User: The target is a DUF4806 domain-containing protein from ants (Formicidae): MFNNRLEDINVRRQFMKKMAQFGGDTVAKLVKNIMLETIGYEVAAAYTWTGQKKRLSFKTSKLADTIIAIILKKKDTTTITEVEGCIQEWLRRSGDRKRGLNK

The starting binder is a nanobody: QVQLVESGGGLVQAGGSLRLSCAASRSIFSLYTMGWYRQAPGKQRELVADILPLGSAAYADSVKGRFTIARDNAKNTAYLQMNSLKPEDTAVYYCNAEEYGDDTEDLWGQGTQVTVSS

The two are predicted to dock like this:
């Protein structure tokens, strides 16, 4: 649902502007803050980076591309590979889900 | 100096197609968000499409379904395929690159004229 809205240039630009307000002195901290604001721990359990074990692939999502673009703009000494690694690590460590939630 | 050079503009009949190209002179093209803006006489410049470093594209409502933005990082080039052109698409089209890093200024091309006749 939200992933499809990122094809609208006004929606994506507004989202990127909002997410650019998050602070973080490292790529890992920025990734954490943005991921928590966008999908959170519970939804994160439905994803792996590449879509392994019947989970959704985060790597192929428009949201992943958008987060990478935000961080590249904010951190001029980082690489796409470093940002991807931070997202992958955050997804791996955030297996926790909110108990009892459906939908 | 870092330059963006647009090409592919011209005169076309309504319903026709044009493909704009934007060549960058820097090898770090793959880190930029590339975009196309247009400006018709007497109007403000508007963003019509952009494409993120990893290839996710977004479009303005006025061009969605008719225009396609693409990038070829090996050639340091962005493209705008414009199909089903209408007279209201007439404008100067500008290529834009958002550089990485805080507080850097965008890069702009000099523009290419697209004129769509009835």
């Amino acid at each position: 649902m939200f992933n499809n809205r990122l094809e609208d240039i006004n929606v994506r630009r507004q989202f990127m502007k909002k997410m650019a307000q998050f602070g973080g002195d490292t790529v890992a901290k920025l990734v954490k803050n943005i991921m928590l604001e966008t999908i959170g721990y519970e939804v994160a359990a439905a994803y792996t980076w590449t879509g392994q074990k019947k989970r959704l692939s985060f790597k192929t999502s428009k949201l992943a591309d958008t987060i990478i673009a935000i961080i590249l703009k904010k951190k001029d000494t980082t690489t796409i590979t470093e940002v991807e690694g931070c997202i992958q690590e955050w997804l791996r460590r955030s297996g926790d889900r909110k108990r009892g939630l459906n939908k | 100096q870092v330059q963006l050079v647009e090409s592919g503009g011209g005169l076309v009949q309504a319903g026709g197609s044009l493909r704009l190209s934007c060549a960058a002179s820097r090898s770090i093209f793959s880190l930029y968000t590339m975009g196309w803006y247009r400006q018709a006489p007497g109007k403000q410049r508007e963003l019509v499409a952009d494409i993120l470093p990893l290839g996710s594209a977004a479009y303005a409502d006025s061009v969605k379904g008719r225009f396609t933005i693409a990038r070829d990082n090996a050639k340091n080039t962005a493209y705008l395929q414009m199909n089903s052109l209408k007279p209201e698409d007439t404008a100067v089209y500008y290529c834009n690159a958002e550089e990485y890093g805080d507080d850097t200024e965008d890069l702009w091309g000099q523009g290419t004229q697209v004129t769509v006749s009835s």

Where do they meet?

Reply: At a mostly helical site, where target I9, A69, L72 and I80 lie among charged residues such as R12, R13, D65 and K73. All structures and outcomes here are computed predictions, and real binding may differ. Numbering is sequential along each chain, with no antibody scheme. Each mutant is compared with the parent, the best design so far.

User: What does E99H do in the binder's CDR3?

Reply: E99 only grazes target K73. The mutant ranks higher and becomes the parent. H99 has no consistent target partner, so the contacts don't explain the gain.

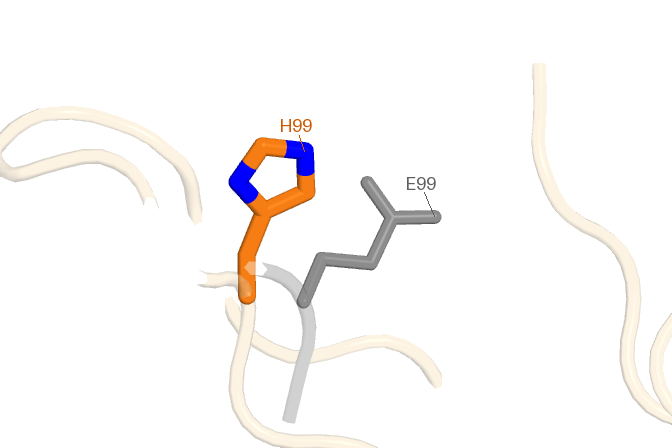
E99H, with the old side chain gray and the new one orange; target residues, blue in close-ups, are too distant to appear. These views use one predicted model apiece and draw its polar contacts as dashes; the text goes by what most predictions agree on, which may be fewer bonds.

User: And D50I in CDR2?

Reply: D50 rests against target I9 and forms salt bridges with R12 and R13. Isoleucine ranks far lower, with no reliable placement on the target. This parent may depend on that charge pairing.

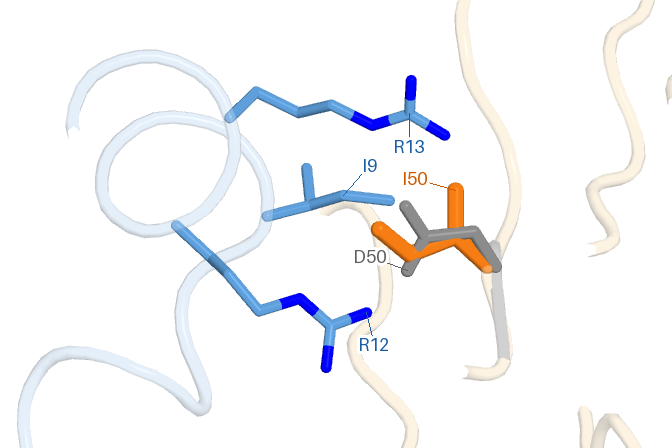
D50I overlaid on the parent's pose, with target I9, R12 and R13.

User: What about L54F?

Reply: L54, in CDR2, lies against target D65, I68 and I80. The mutant ranks much lower. Phenylalanine keeps those neighbors and reaches target E84, while backbone hydrogen bonds to D65 appear. Despite the added contacts, the larger ring may fit poorly.

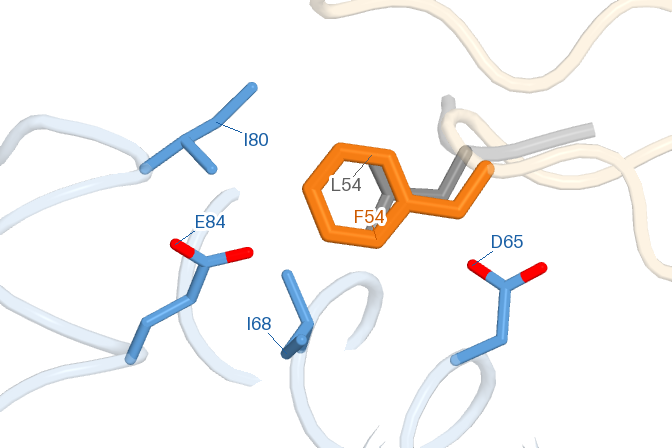
L54F beside target D65, I68, I80 and E84.

User: How does Y100F fare?

Reply: Y100, in CDR3, touches target L72, K73 and D76. Without its hydroxyl, the design ranks lower. The ring keeps K73 and D76 but loses L72, so the polar tip may help position it near these charged residues.

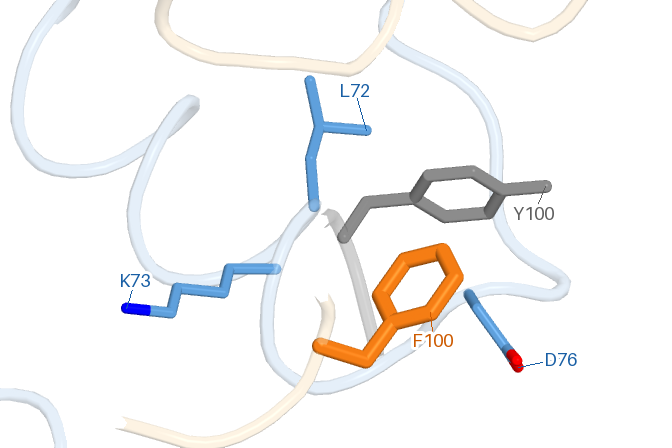
Y100F with target L72, K73 and D76.

User: And A58K?

Reply: A58, in CDR2, sits against target E7 and I9. Lysine ranks far lower, and the predicted complex is uncertain. A long, charged side chain probably lacks room where a methyl group fits.

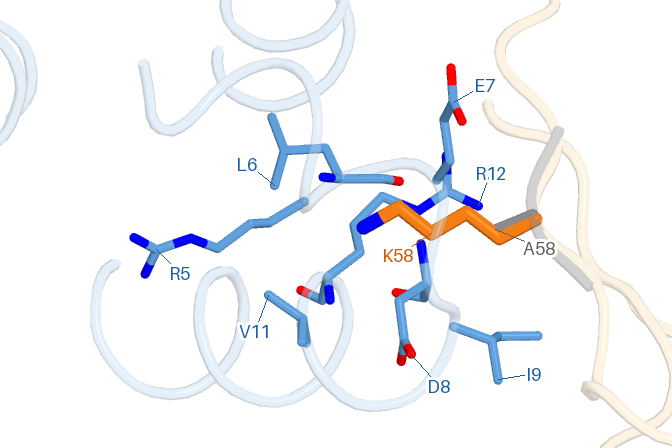
A58K overlaid on the parent's pose, near target E7, D8, I9 and R12.

User: What happens with P53G?

Reply: P53, in CDR2, only brushes target A69 and L72. This mutant ranks lower. Glycine skims target D65, and binder L54 and G55 gain backbone hydrogen bonds to it, but binder L47, D50 and E98 all lose target R13. Proline's rigidity may hold the loop in a shape that suits the wider interface.

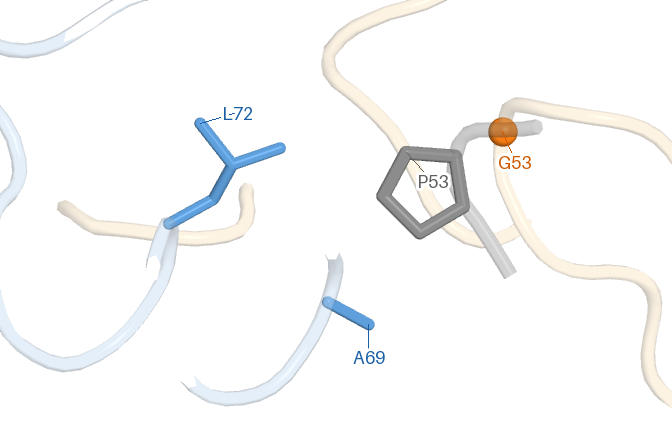
P53G with target A69 and L72.

User: What about D50N/L54S?

Reply: D50 pairs with target R12 and R13 and touches I9, while L54 meets target D65, I68 and I80. Together the substitutions rank far lower. N50 keeps I9 and hydrogen-bonds to R12 without the salt bridges, and S54 hardly reaches D65. Lost charge, lost hydrophobic packing or both could be responsible.

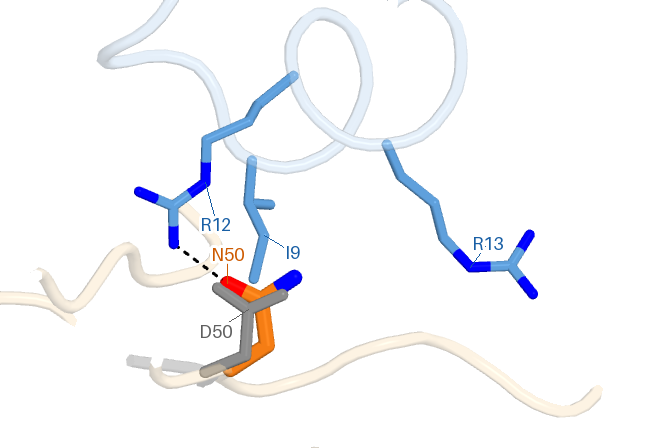
The D50N substitution with target I9, R12 and R13.

User: And A57D?

Reply: A57, in CDR2, has only a glancing contact with target R12. Aspartate ranks lower. It gains a backbone hydrogen bond to target K62, so the contacts leave the drop unexplained.

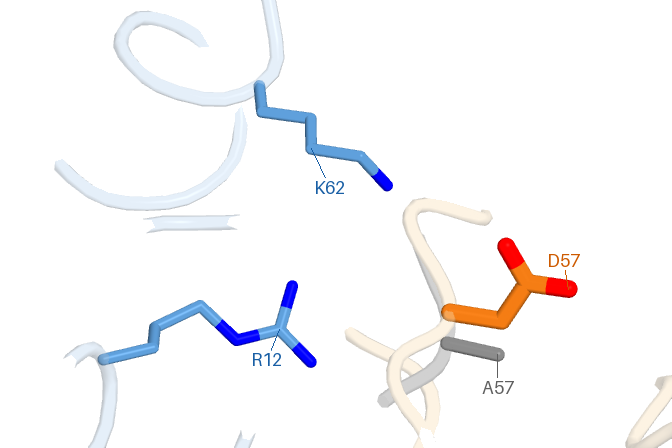
A57D with target R12 and K62.

User: What does L31R/T33I do in CDR1?

Reply: In this parent, L31 has no stable target contact, and T33 just grazes target R13. The pair ranks higher and joins E99H in the parent. R31 hydrogen-bonds to the backbone of target L72, D76 and T78, and I33 settles against target A69. Binder L54 and G55 gain backbone bonds to target D65, though L54 leaves I68. Arginine's reach and hydrogen-bond donors plausibly suit exposed carbonyls where the helix gives way to a loop, but neither substitution can be credited alone.

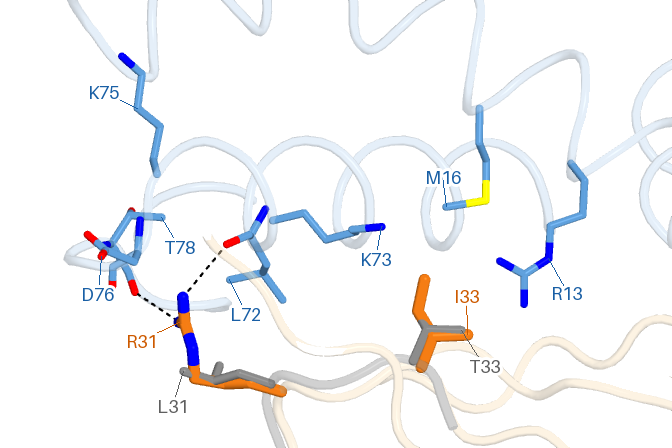
L31R/T33I with target residues including R13, L72, D76 and T78.

User: What if I33H follows?

Reply: I33 contacts target A69. Histidine ranks about level, so the parent keeps isoleucine. H33 hydrogen-bonds to target R13 and touches M16, while CDR2 loses backbone bonds to target D65. The gains and losses may cancel.

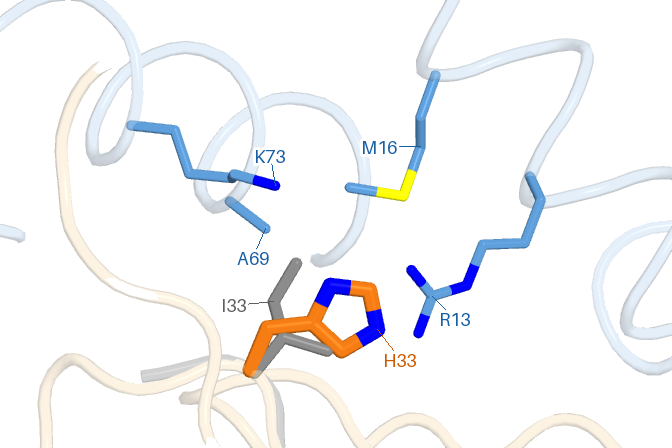
I33H with target R13, M16, A69 and K73.

User: And E98D?

Reply: E98, in CDR3, forms salt bridges with target R13 and K73. The shorter acid ranks lower. It retains only the R13 bridge, suggesting that glutamate's length is needed to reach both.

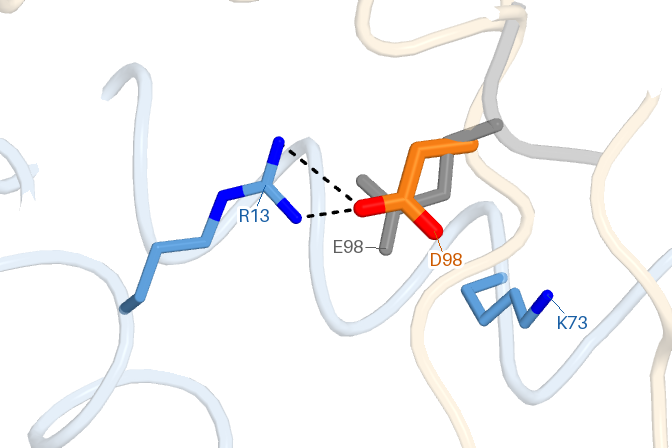
E98D with target R13 and K73.

User: How about L54N?

Reply: L54 now rests on target D65 and I80, with a backbone hydrogen bond to D65. The mutant ranks far below the parent. Asparagine hydrogen-bonds to D65 but loses I80, and binder G55 and S56 lose their backbone bonds to D65. Taken with the phenylalanine and serine mutants, this suggests a preference for a medium-sized aliphatic side chain.

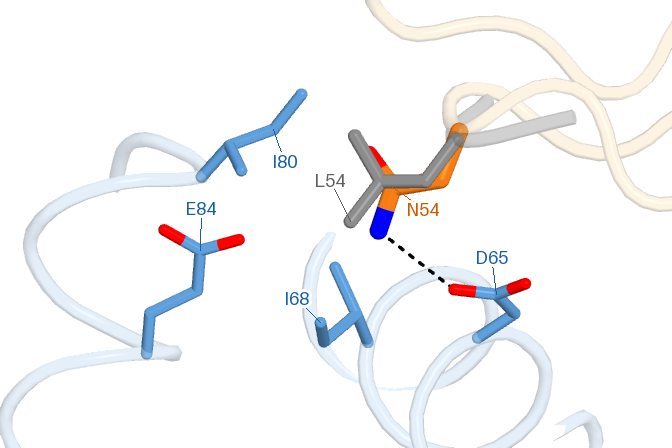
L54N with target D65, I68, I80 and E84.

User: What does D50I do in the current parent?

Reply: D50 still touches target I9 and bridges to R12 and R13, with a backbone hydrogen bond to R12 as well. This time the substitution ranks higher and is carried forward. I50 keeps I9 and gives up the salt bridges, while binder S56 and the A57 backbone make new hydrogen bonds to target R12. Only L31R/T33I separates this parent from the one in which D50I ranks far lower. Perhaps anchoring through CDR1 makes the charge dispensable, allowing a hydrophobic partner for I9 to help.

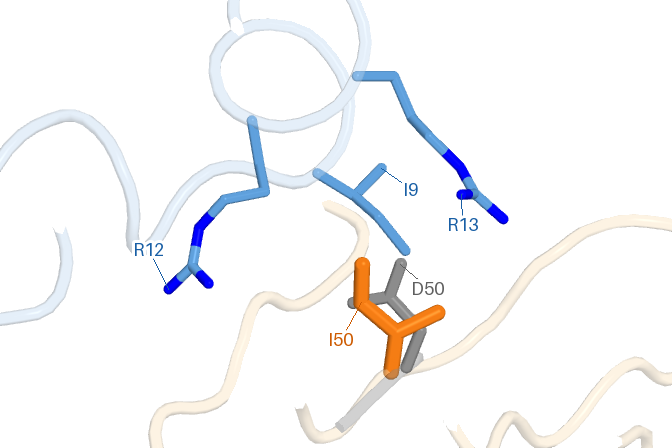
D50I with target I9, R12 and R13.

User: And S30T/R31Y?

Reply: In CDR1, S30 scarcely meets target I80, while R31 lies against target L72 and hydrogen-bonds to the L72 and T78 backbone. The combination ranks much lower and yields no dependable pose. Tyrosine probably cannot reproduce arginine's bonds, though S30T may contribute.

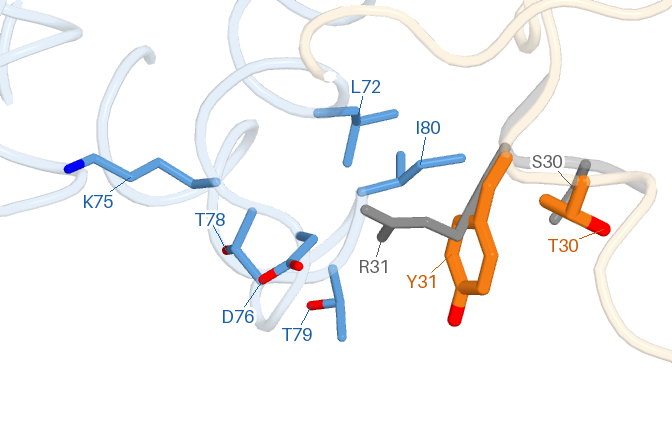
S30T/R31Y overlaid on the parent's pose, near target L72, D76, T78 and I80.

User: What about R31E/Y59H?

Reply: R31 holds the backbone of target L72 and T78, and Y59, in CDR2, pairs backbone to backbone with target E7 and I9. This mutant also ranks far lower, its placement unresolved. Glutamate cannot donate hydrogen bonds to carbonyls, a plausible cause, but the effect of Y59H isn't separated.

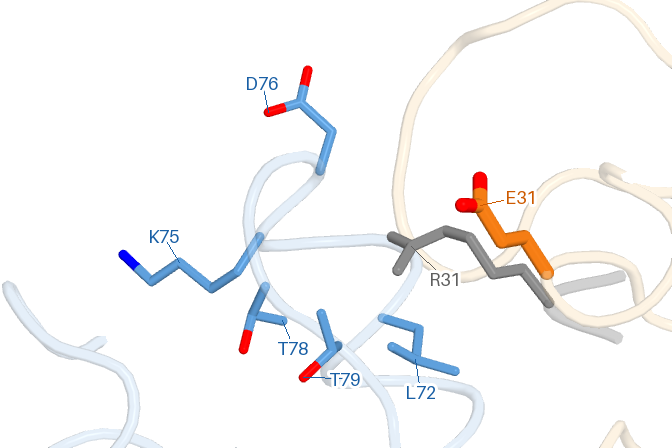
R31E overlaid on the parent's pose, near target L72, D76 and T78.

User: How does S56T fare?

Reply: S56, in CDR2, hydrogen-bonds to target R12 and D65 and nestles against K62 and D65. Threonine ranks far lower, and no trustworthy pose emerges. The hydroxyl remains, so the extra methyl group may crowd the site or misdirect it.

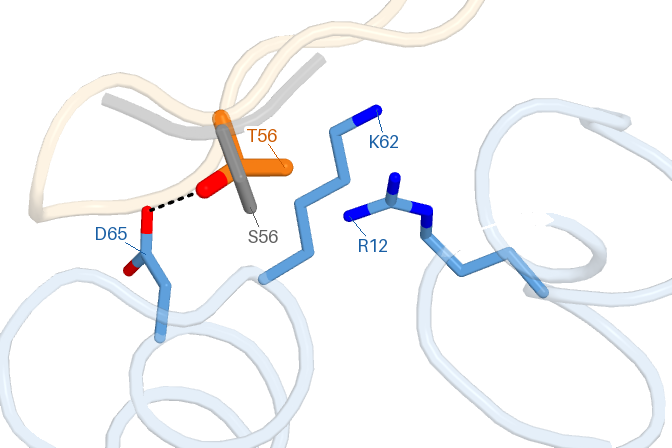
S56T with target R12, K62 and D65.

User: And S56I?

Reply: This replaces the same serine, set among target R12, K62 and D65. Again the ranking is much lower and the pose uncertain. Isoleucine adds bulk and removes the hydroxyl, both probably unsuited to this polar spot.

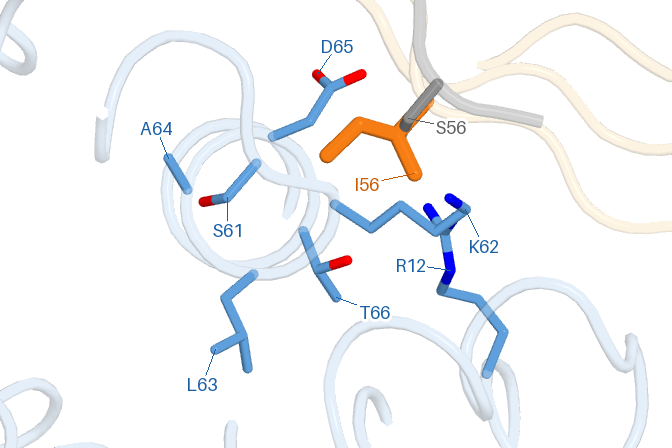
S56I overlaid on the parent's pose, near target R12, K62 and D65.

User: What happens with S56T/A57G?

Reply: S56 bonds to target R12 and D65, and the A57 backbone also bonds to R12. The double mutant ranks far lower. T56 keeps target K62 and D65, but neither position hydrogen-bonds to R12, and binder K64 loses its salt bridge with target D8. Glycine does not rescue threonine, and the lost R12 bonds may be part of the reason.

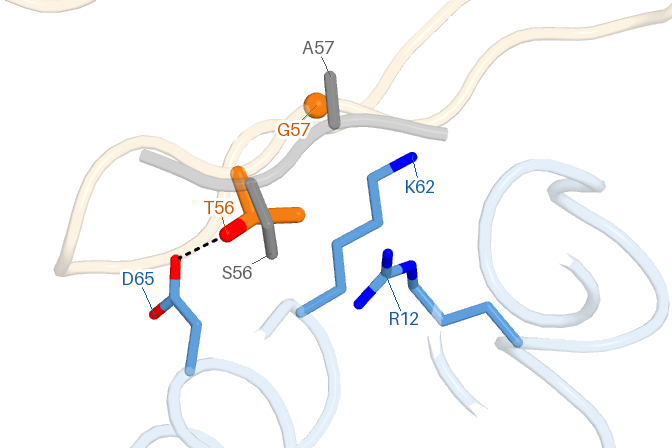
S56T/A57G with target R12, K62 and D65.

User: Which design is best overall?

Reply: L31R/T33I/D50I/E99H, which ranks far higher than the start and has a confidently predicted interface: QVQLVESGGGLVQAGGSLRLSCAASRSIFSRYIMGWYRQAPGKQRELVAIILPLGSAAYADSVKGRFTIARDNAKNTAYLQMNSLKPEDTAVYYCNAEHYGDDTEDLWGQGTQVTVSS

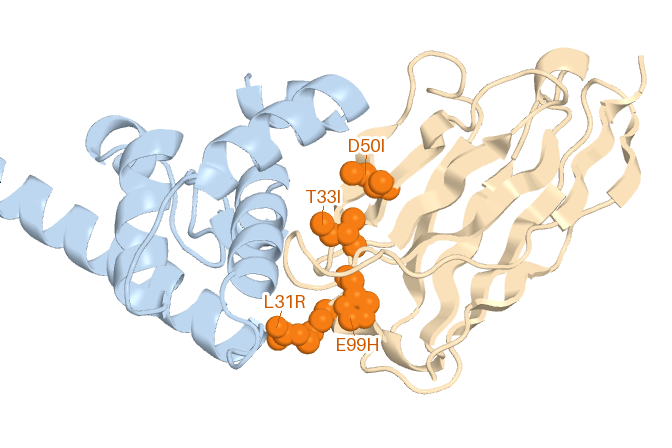
The final complex, with the target pale blue, the binder pale orange and the substituted side chains as orange spheres.

User: So what does this target want from a binder?

Reply: The predictions favor a closely fitted CDR2 at the center. That means a small hydroxyl-bearing S56 between target R12 and D65, an aliphatic L54 by target D65 and I68, a rigid P53, and alanines at 57 and 58. Binder L52 and the Y59 backbone add contacts, though neither position is tested alone.

Around this core, they favor a long hydrogen-bond donor, R31, for the backbone of target L72 and T78, an acid as long as E98 for target R13 and K73, and tyrosine over phenylalanine at binder position 100. Position 33 accepts isoleucine or histidine. Hydrophobic I50 against target I9 is favored only in the parent carrying L31R/T33I, so a substitution can be worth revisiting once the interface changes.

They disfavor added bulk at binder position 56, lysine at 58, aspartate at 57 or 98, glycine at 53, and aromatic or polar replacements at 54, even when these bring new contacts.